Designing a minibinder for a bacterial CsbD family protein

How does a small protein grip a surface where oily side chains sit among charges of both signs? That was the problem posed by this mostly helical site on a bacterial CsbD family protein. Tryptophan, leucine and tyrosine offered nonpolar surface to cover, while lysines and glutamates needed either polar partners or access to water.

The target sequence: MNAEILKGKWKEIKGEVKTKWGKLTDDDLTTVEGNEEKLLGLLQQRYGYARDKAEQDYKEFMDRYVKTDSTKR

The starting minibinder, 89 residues long: MSEIERRVAKRIAELIKENKIVSLRGSSIEEEFLKMSEKELIKFIEENLEIVDREGDVLWLIIRFGDYLLPIEFNLKTDGFMPFSIEKA

Folding the sequences together gives this model.
């Protein structure tokens, strides 16, 4: 696994984040870099989510990328 | 082992043991990490961590776990981290 592949995967995910949560700006996503807590805080701020709602929606979205054993079928 | 790698490993272990990494919740990887003590998990991460690249305050990391790689973006300014994939090695 090299840096170009890793960065490409992250860039894809960031594009999907912007597609799903259109109120997040490019500046917002720049401030999030490497900080899951900041992303969740931005979802709460921009969408008025309670924390558990933000976490649930984020987890469901990220399951396509950070898969569990439940994807072994 | 560099001071950066030790700091990163300690912080990742802390966040995992505190269940603060939402993207990992309920995963088999998190389940295995939670079976370890915090001290054991820090050492495991130290031994299996690879820094792939650095861009300013952002580190691009891989943690090797069995047949899997766990890509992570880590921020040195905030000590935050975000796993963003699970890959077969």
């Amino acid at each position: 696994m090299n840096a170009e592949i890793l960065k490409g995967k992250w860039k894809e995910i960031k594009g999907e984040v912007k597609t799903k949560w259109g109120k997040l700006t490019d500046d917002d996503l720049t401030t999030v870099e490497g900080n899951e807590e900041k992303l969740l805080g931005l979802l709460q701020q921009r969408y008025g989510y309670a924390r558990d709602k933000a976490e649930q929606d984020y987890k469901e979205f990220m399951d396509r990328y950070v898969k569990t054993d439940s994807t072994k079928r | 082992m560099s001071e950066i790698e030790r700091r990163v490993a300690k912080r990742i272990a802390e966040l995992i043991k505190e269940n603060k990494i939402v993207s990992l919740r309920g995963s088999s990887i998190e389940e295995e990490f939670l079976k370890m003590s915090e001290k054991e998990l820090i050492k495991f991460i130290e031994e299996n961590l690879e820094i792939v690249d650095r861009e300013g305050d952002v580190l691009w990391l891989i943690i090797r776990f069995g047949d899997y790689l766990l890509p992570i973006e880590f921020n040195l300014k905030t000590d935050g981290f975000m796993p963003f994939s699970i890959e077969k090695a």

Nobody measured binding here, so every structure and outcome below is a computed prediction. A script chose the substitutions, and each variant was built on the running best and compared with it.

1. The first substitution was W60Y, on the binder's second strand, where tryptophan lay against the target's L6, K7 and W10. The variant was predicted to bind more tightly and became the running best. Tyrosine kept only the K7 contact, while the binder's E73 gained a salt bridge to target K14. The smaller ring may have let that pair settle together.

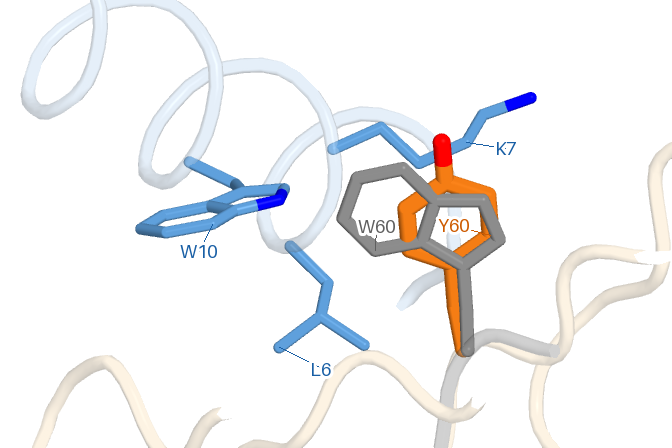
W60Y beside target L6, K7 and W10, with the old side chain gray, the new one orange and target residues blue. Dashes in these pictures mark polar contacts in a single prediction; some don't hold up in repeat predictions, and the text doesn't count them.

2. V22G changed a loop valine that touched the target's L40, E55 and Y58 and hydrogen-bonded to its E36 through the backbone. The computed result was a large loss in affinity. No reliable complex emerged, plausibly because glycine both removed nonpolar bulk and loosened the loop.

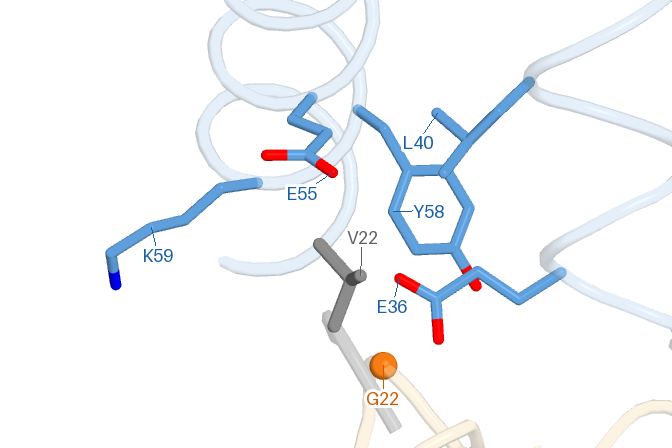
V22G with target E36, L40, E55, Y58 and K59.

3. L24I, G26E and M82F came together. Loop residues L24 and G26 grazed target V66 and T68, respectively, while M82, on the fourth strand, rested on target W10, G34, N35 and E36. So edited, the binder was expected to bind far less strongly. F82 reached target L39 and Y58, neither new loop residue held a contact, and the binder's K77 and T78 let go of target E33. The rigid ring may have shifted the fit, but no substitution was tested alone.

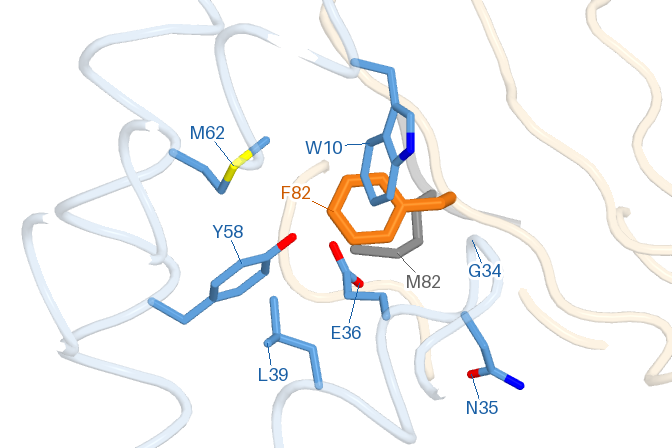
M82F among target W10, G34, N35, E36, L39, Y58 and M62.

4. R25E and T78K altered two loops. R25 had formed a salt bridge with the target's E55 and touched its K59, while T78 hydrogen-bonded to the backbone of target E33. The pair was predicted to make binding much looser, and the binder could not be placed with confidence. Repulsion between E25 and target E55 was a plausible cause, though K78 may have contributed.

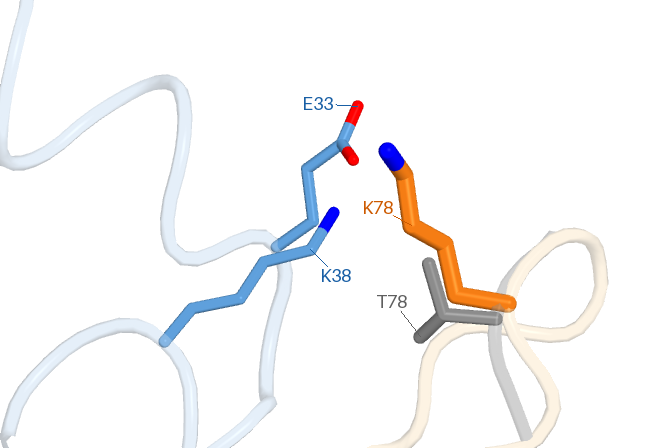
T78K near target E33 and K38, with the variant laid onto the earlier design's pose.

5. I21V and L61Q changed a loop residue that brushed target E36 and a second-strand residue that brushed target L6. The variant showed a modelled loss in affinity. Both glancing contacts persisted and others appeared, but salt bridges to target K14 and E33 disappeared. Polar glutamine might have disturbed the binder's own packing, although this variant could not separate the substitutions.

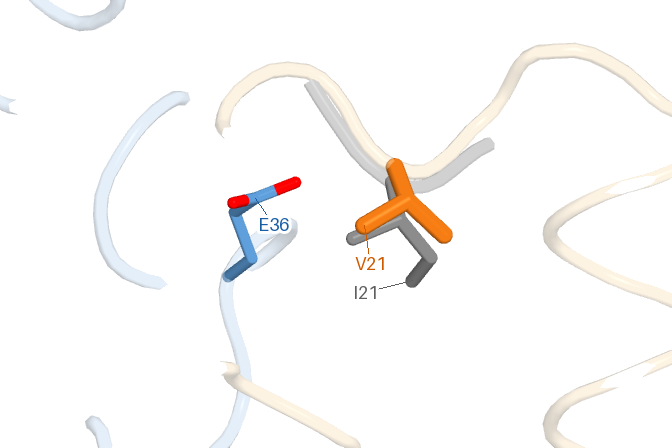
I21V beside target E36.

6. R25K exchanged one positive side chain for another at the loop position touching target E55 and K59. With lysine there, the binder was expected to bind less strongly. The salt bridge survived but the K59 contact did not, suggesting that arginine's reach and broad tip mattered alongside its charge.

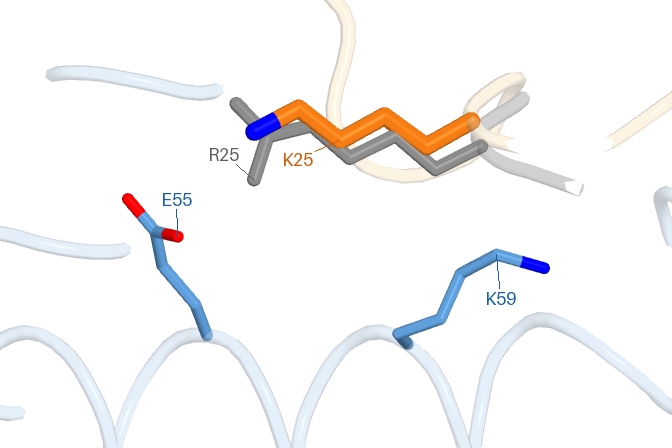
R25K with target E55 and K59.

7. Next came E55G and M82E. The binder's E55, on the first strand, had formed a salt bridge with target K7, and M82 lay on target W10 and G34 through E36. Predicted binding was far looser, with no dependable arrangement of the two chains. Losing the salt bridge, placing an acid near target E36, or both could have been responsible.

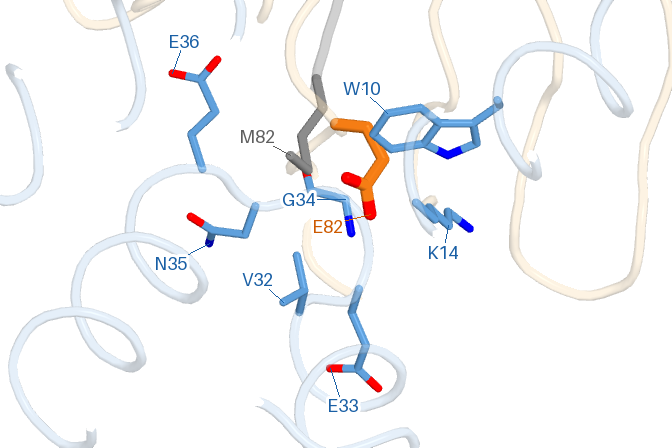
M82E overlaid on the earlier design's pose, near target W10, K14 and V32 through E36.

8. L69I changed a third-strand leucine that only skimmed target M1. The calculation returned a loss in affinity. Isoleucine made no lasting target contact, and the binder's T78 left target E33 while its M82 gained target Y58. These scattered changes offered no clear explanation.

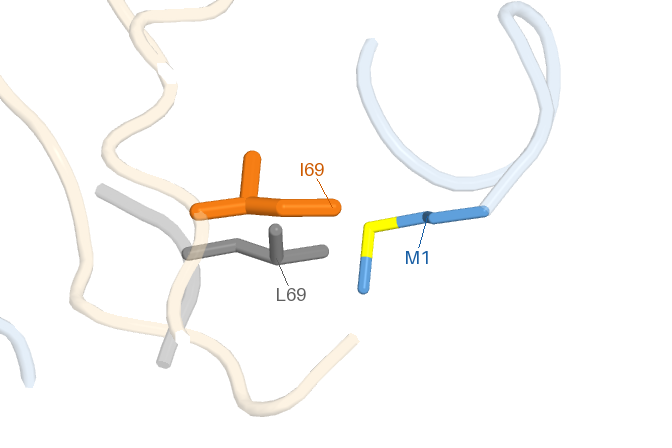
L69I beside target M1.

9. I86L altered a fourth-strand residue that touched target V66 and shared a backbone hydrogen bond with target Y65. With this substitution, the binder was predicted to bind less strongly. Leucine kept the hydrogen bond but lost V66, and contacts around target E33 rearranged. Isoleucine's branch near the backbone probably suited both the strand and the neighbouring valine.

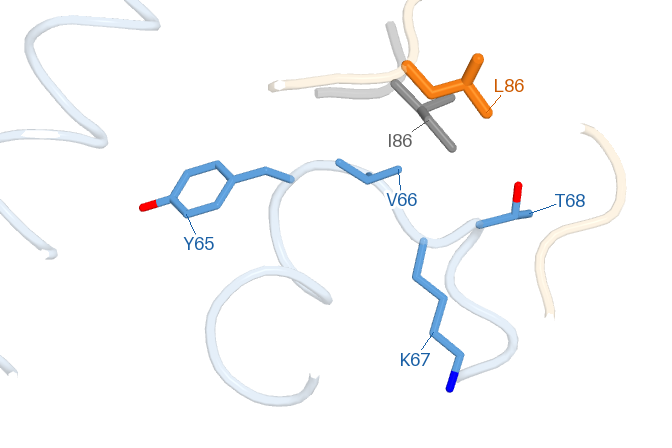
I86L with target Y65, V66, K67 and T68.

10. V52G and I86Y replaced a first-strand valine lying against target A3 and L6, and the same isoleucine beside target Y65 and V66. The variant was modelled as binding much more loosely and had no trustworthy bound structure. Glycine may have removed useful packing, or tyrosine may have been too bulky.

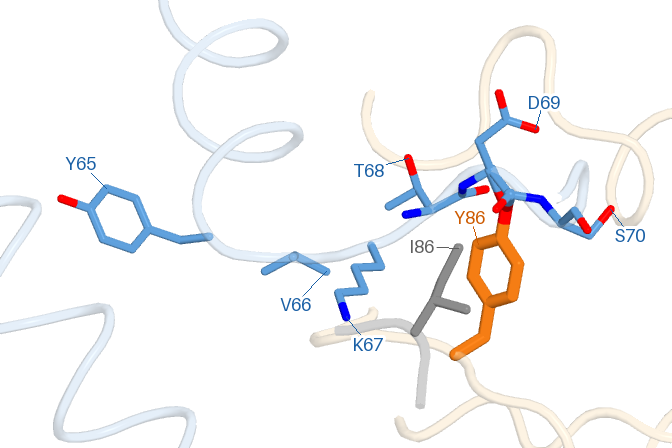
I86Y alongside target Y65 through S70.

11. Y60W, E73Q and T78D arrived together. Y60 had touched target K7; E73, on the third strand, hydrogen-bonded to target W10 and G34 and paired with target K14; and T78 held the backbone of target E33. The outcome was a predicted gain in affinity, and all three were carried forward. W60 again covered target L6, K7 and W10. Q73 traded the bonds to K14 and W10 for a hydrogen bond to E33, while D78 hydrogen-bonded to target N35 and formed a salt bridge with target K38. Since tyrosine had earlier beaten tryptophan, the polar substitutions may have supplied the gain, but none was isolated.

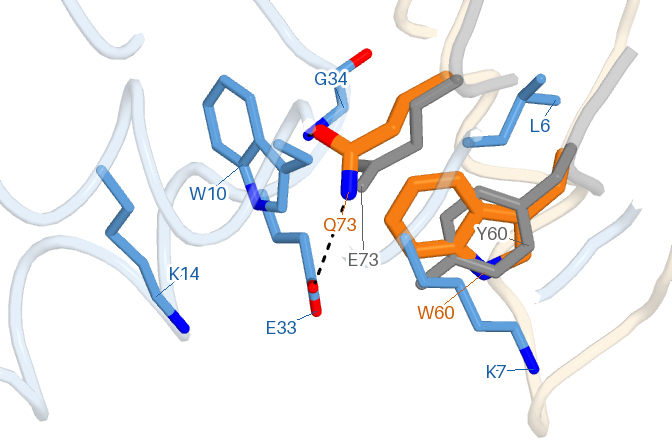
E73Q and Y60W with target L6, K7, W10, K14, E33 and G34.

12. F84E replaced a fourth-strand phenylalanine nestled against target L6, K9, W10 and I13. So changed, the binder was expected to bind far less strongly. No convincing complex was found, probably because a carboxylate is costly to bury against a largely nonpolar patch.

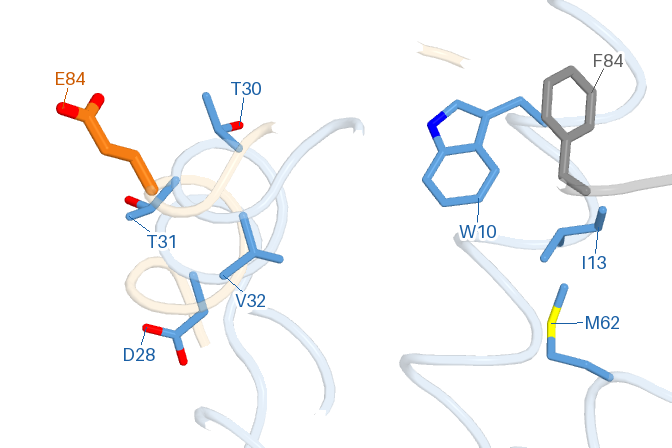
F84E superimposed on the earlier design's pose, with target W10, I13, D28, T30, T31, V32 and M62.

13. I72S and S85A changed a third-strand residue with no consistent target contact and a fourth-strand residue that lightly touched target K9, Y65 and V66. The variant was predicted to bind much more tightly and became the running best. Neither new side chain made substantial contact, though the binder's I29 and P71 reached target T68 and M1, respectively. The contacts did not explain so large a gain, which may have come from an adjustment within the binder.

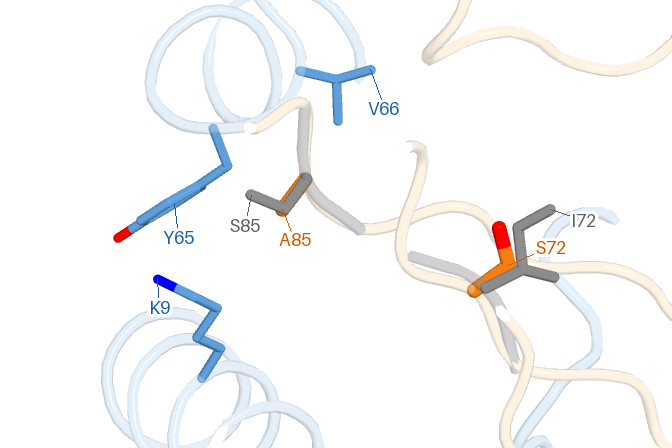
S85A and I72S with target K9, Y65 and V66.

14. I21V returned on its own, at the loop position grazing target E36. Computed affinity was essentially unchanged, and the running best kept isoleucine. Valine grazed E36 too, while contacts elsewhere with target K59 and T68 slipped away. This pointed to L61Q as the likelier problem in variant 5, although the surrounding design had since changed.

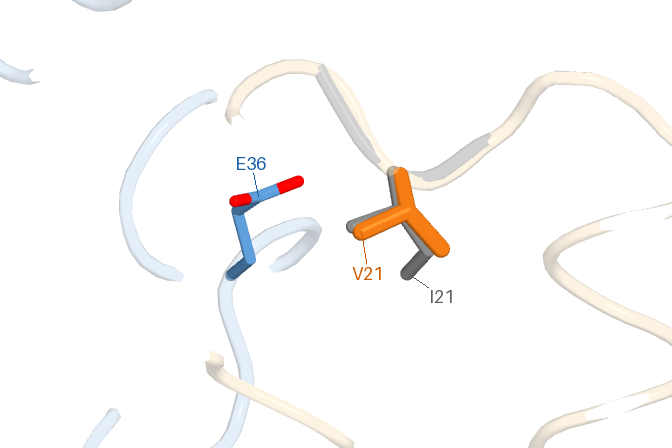
I21V next to target E36.

15. I21H and F84L changed that same loop residue and the ring seated on target L6, K9, W10 and I13. With both substitutions, the binder was predicted to bind less strongly. Histidine still brushed target E36, but leucine reached only W10 and I13. Reduced coverage of the patch was the likely cause, though histidine could not be excluded.

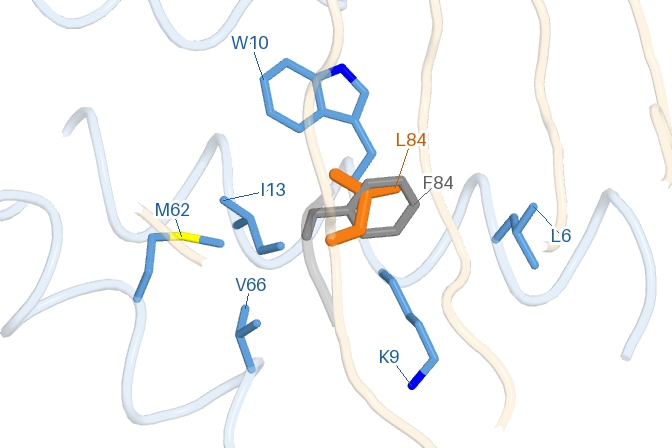
F84L among target L6, K9, W10, I13, M62 and V66.

16. P71L replaced a third-strand proline resting on target M1 and L6. Modelled binding was tighter, making this the running best. Leucine touched the same residues, and the binder's K88 gained a salt bridge to target D69. Leucine may have preserved the nonpolar contact while allowing a more regular strand than proline did.

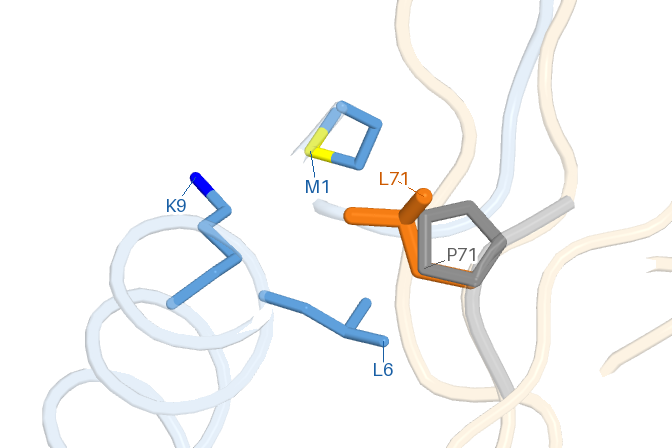
P71L with target M1, L6 and K9.

17. S23E changed a loop serine that hydrogen-bonded to target E36 through both side chain and backbone, made a backbone hydrogen bond to target K59, and touched target M62. The result was a predicted loss in affinity. Glutamate reached target Y58 and V66 but lost those bonds and sat close to E36, where like charges probably repelled.

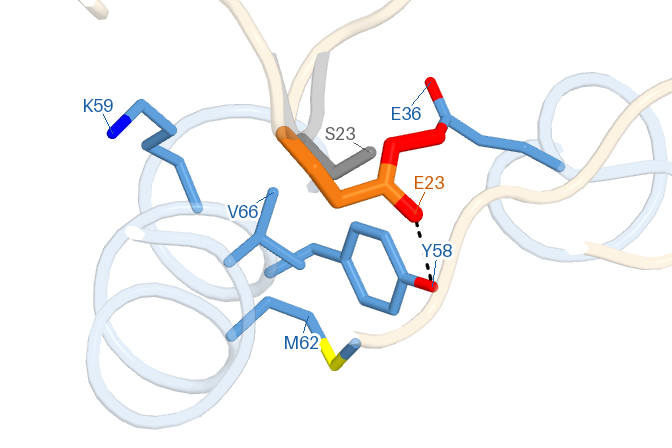
S23E with target E36, Y58, K59, M62 and V66.

The best design overall was variant 16, which differed from the start by P71L, I72S, E73Q, T78D and S85A. It was predicted to bind far more tightly than the starting binder, with a confidently modelled interface.

Its sequence: MSEIERRVAKRIAELIKENKIVSLRGSSIEEEFLKMSEKELIKFIEENLEIVDREGDVLWLIIRFGDYLLLSQFNLKDDGFMPFAIEKA

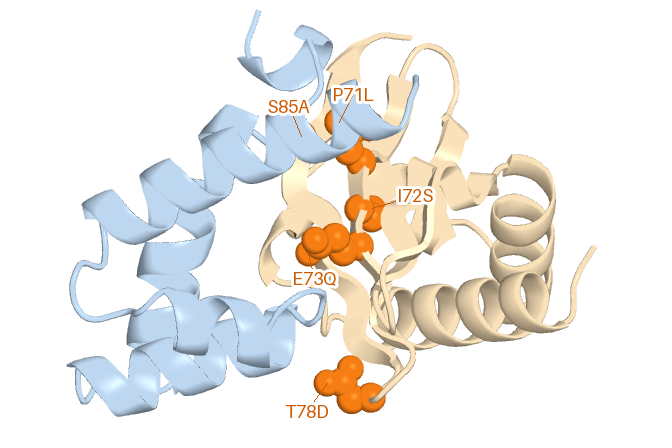
The final complex, with the target pale blue, the binder pale orange and side chains that differ from the start as orange spheres.

What did this target want from a binder? The predictions favored well-fitted nonpolar side chains: F84 over the target's L6, K9, W10 and I13, V22 against its L40 and Y58, I86 beside its V66, and L71 on its M1 and L6. Binder position 60 accepted either aromatic tried, with tyrosine ahead in the only direct comparison. The binder's V52 and M82 also lined the interface, though they were changed only in combinations.

Around that core, the predictions favored complementary polar groups: arginine at 25 facing target E55, and serine at 23 bonding to target E36. The binder's Q73, by target E33 and G34, and D78, by target N35 and K38, were supported only as part of a group. So were its S72 and A85, which showed that positions with little direct contact were worth exploring.

The predictions argued against acids on the nonpolar patch or beside the target's glutamates, and against trimming a packed side chain to glycine. Even the conservative R25K, L69I and I86L lowered computed affinity, so matching charge or oiliness was not enough without the right shape.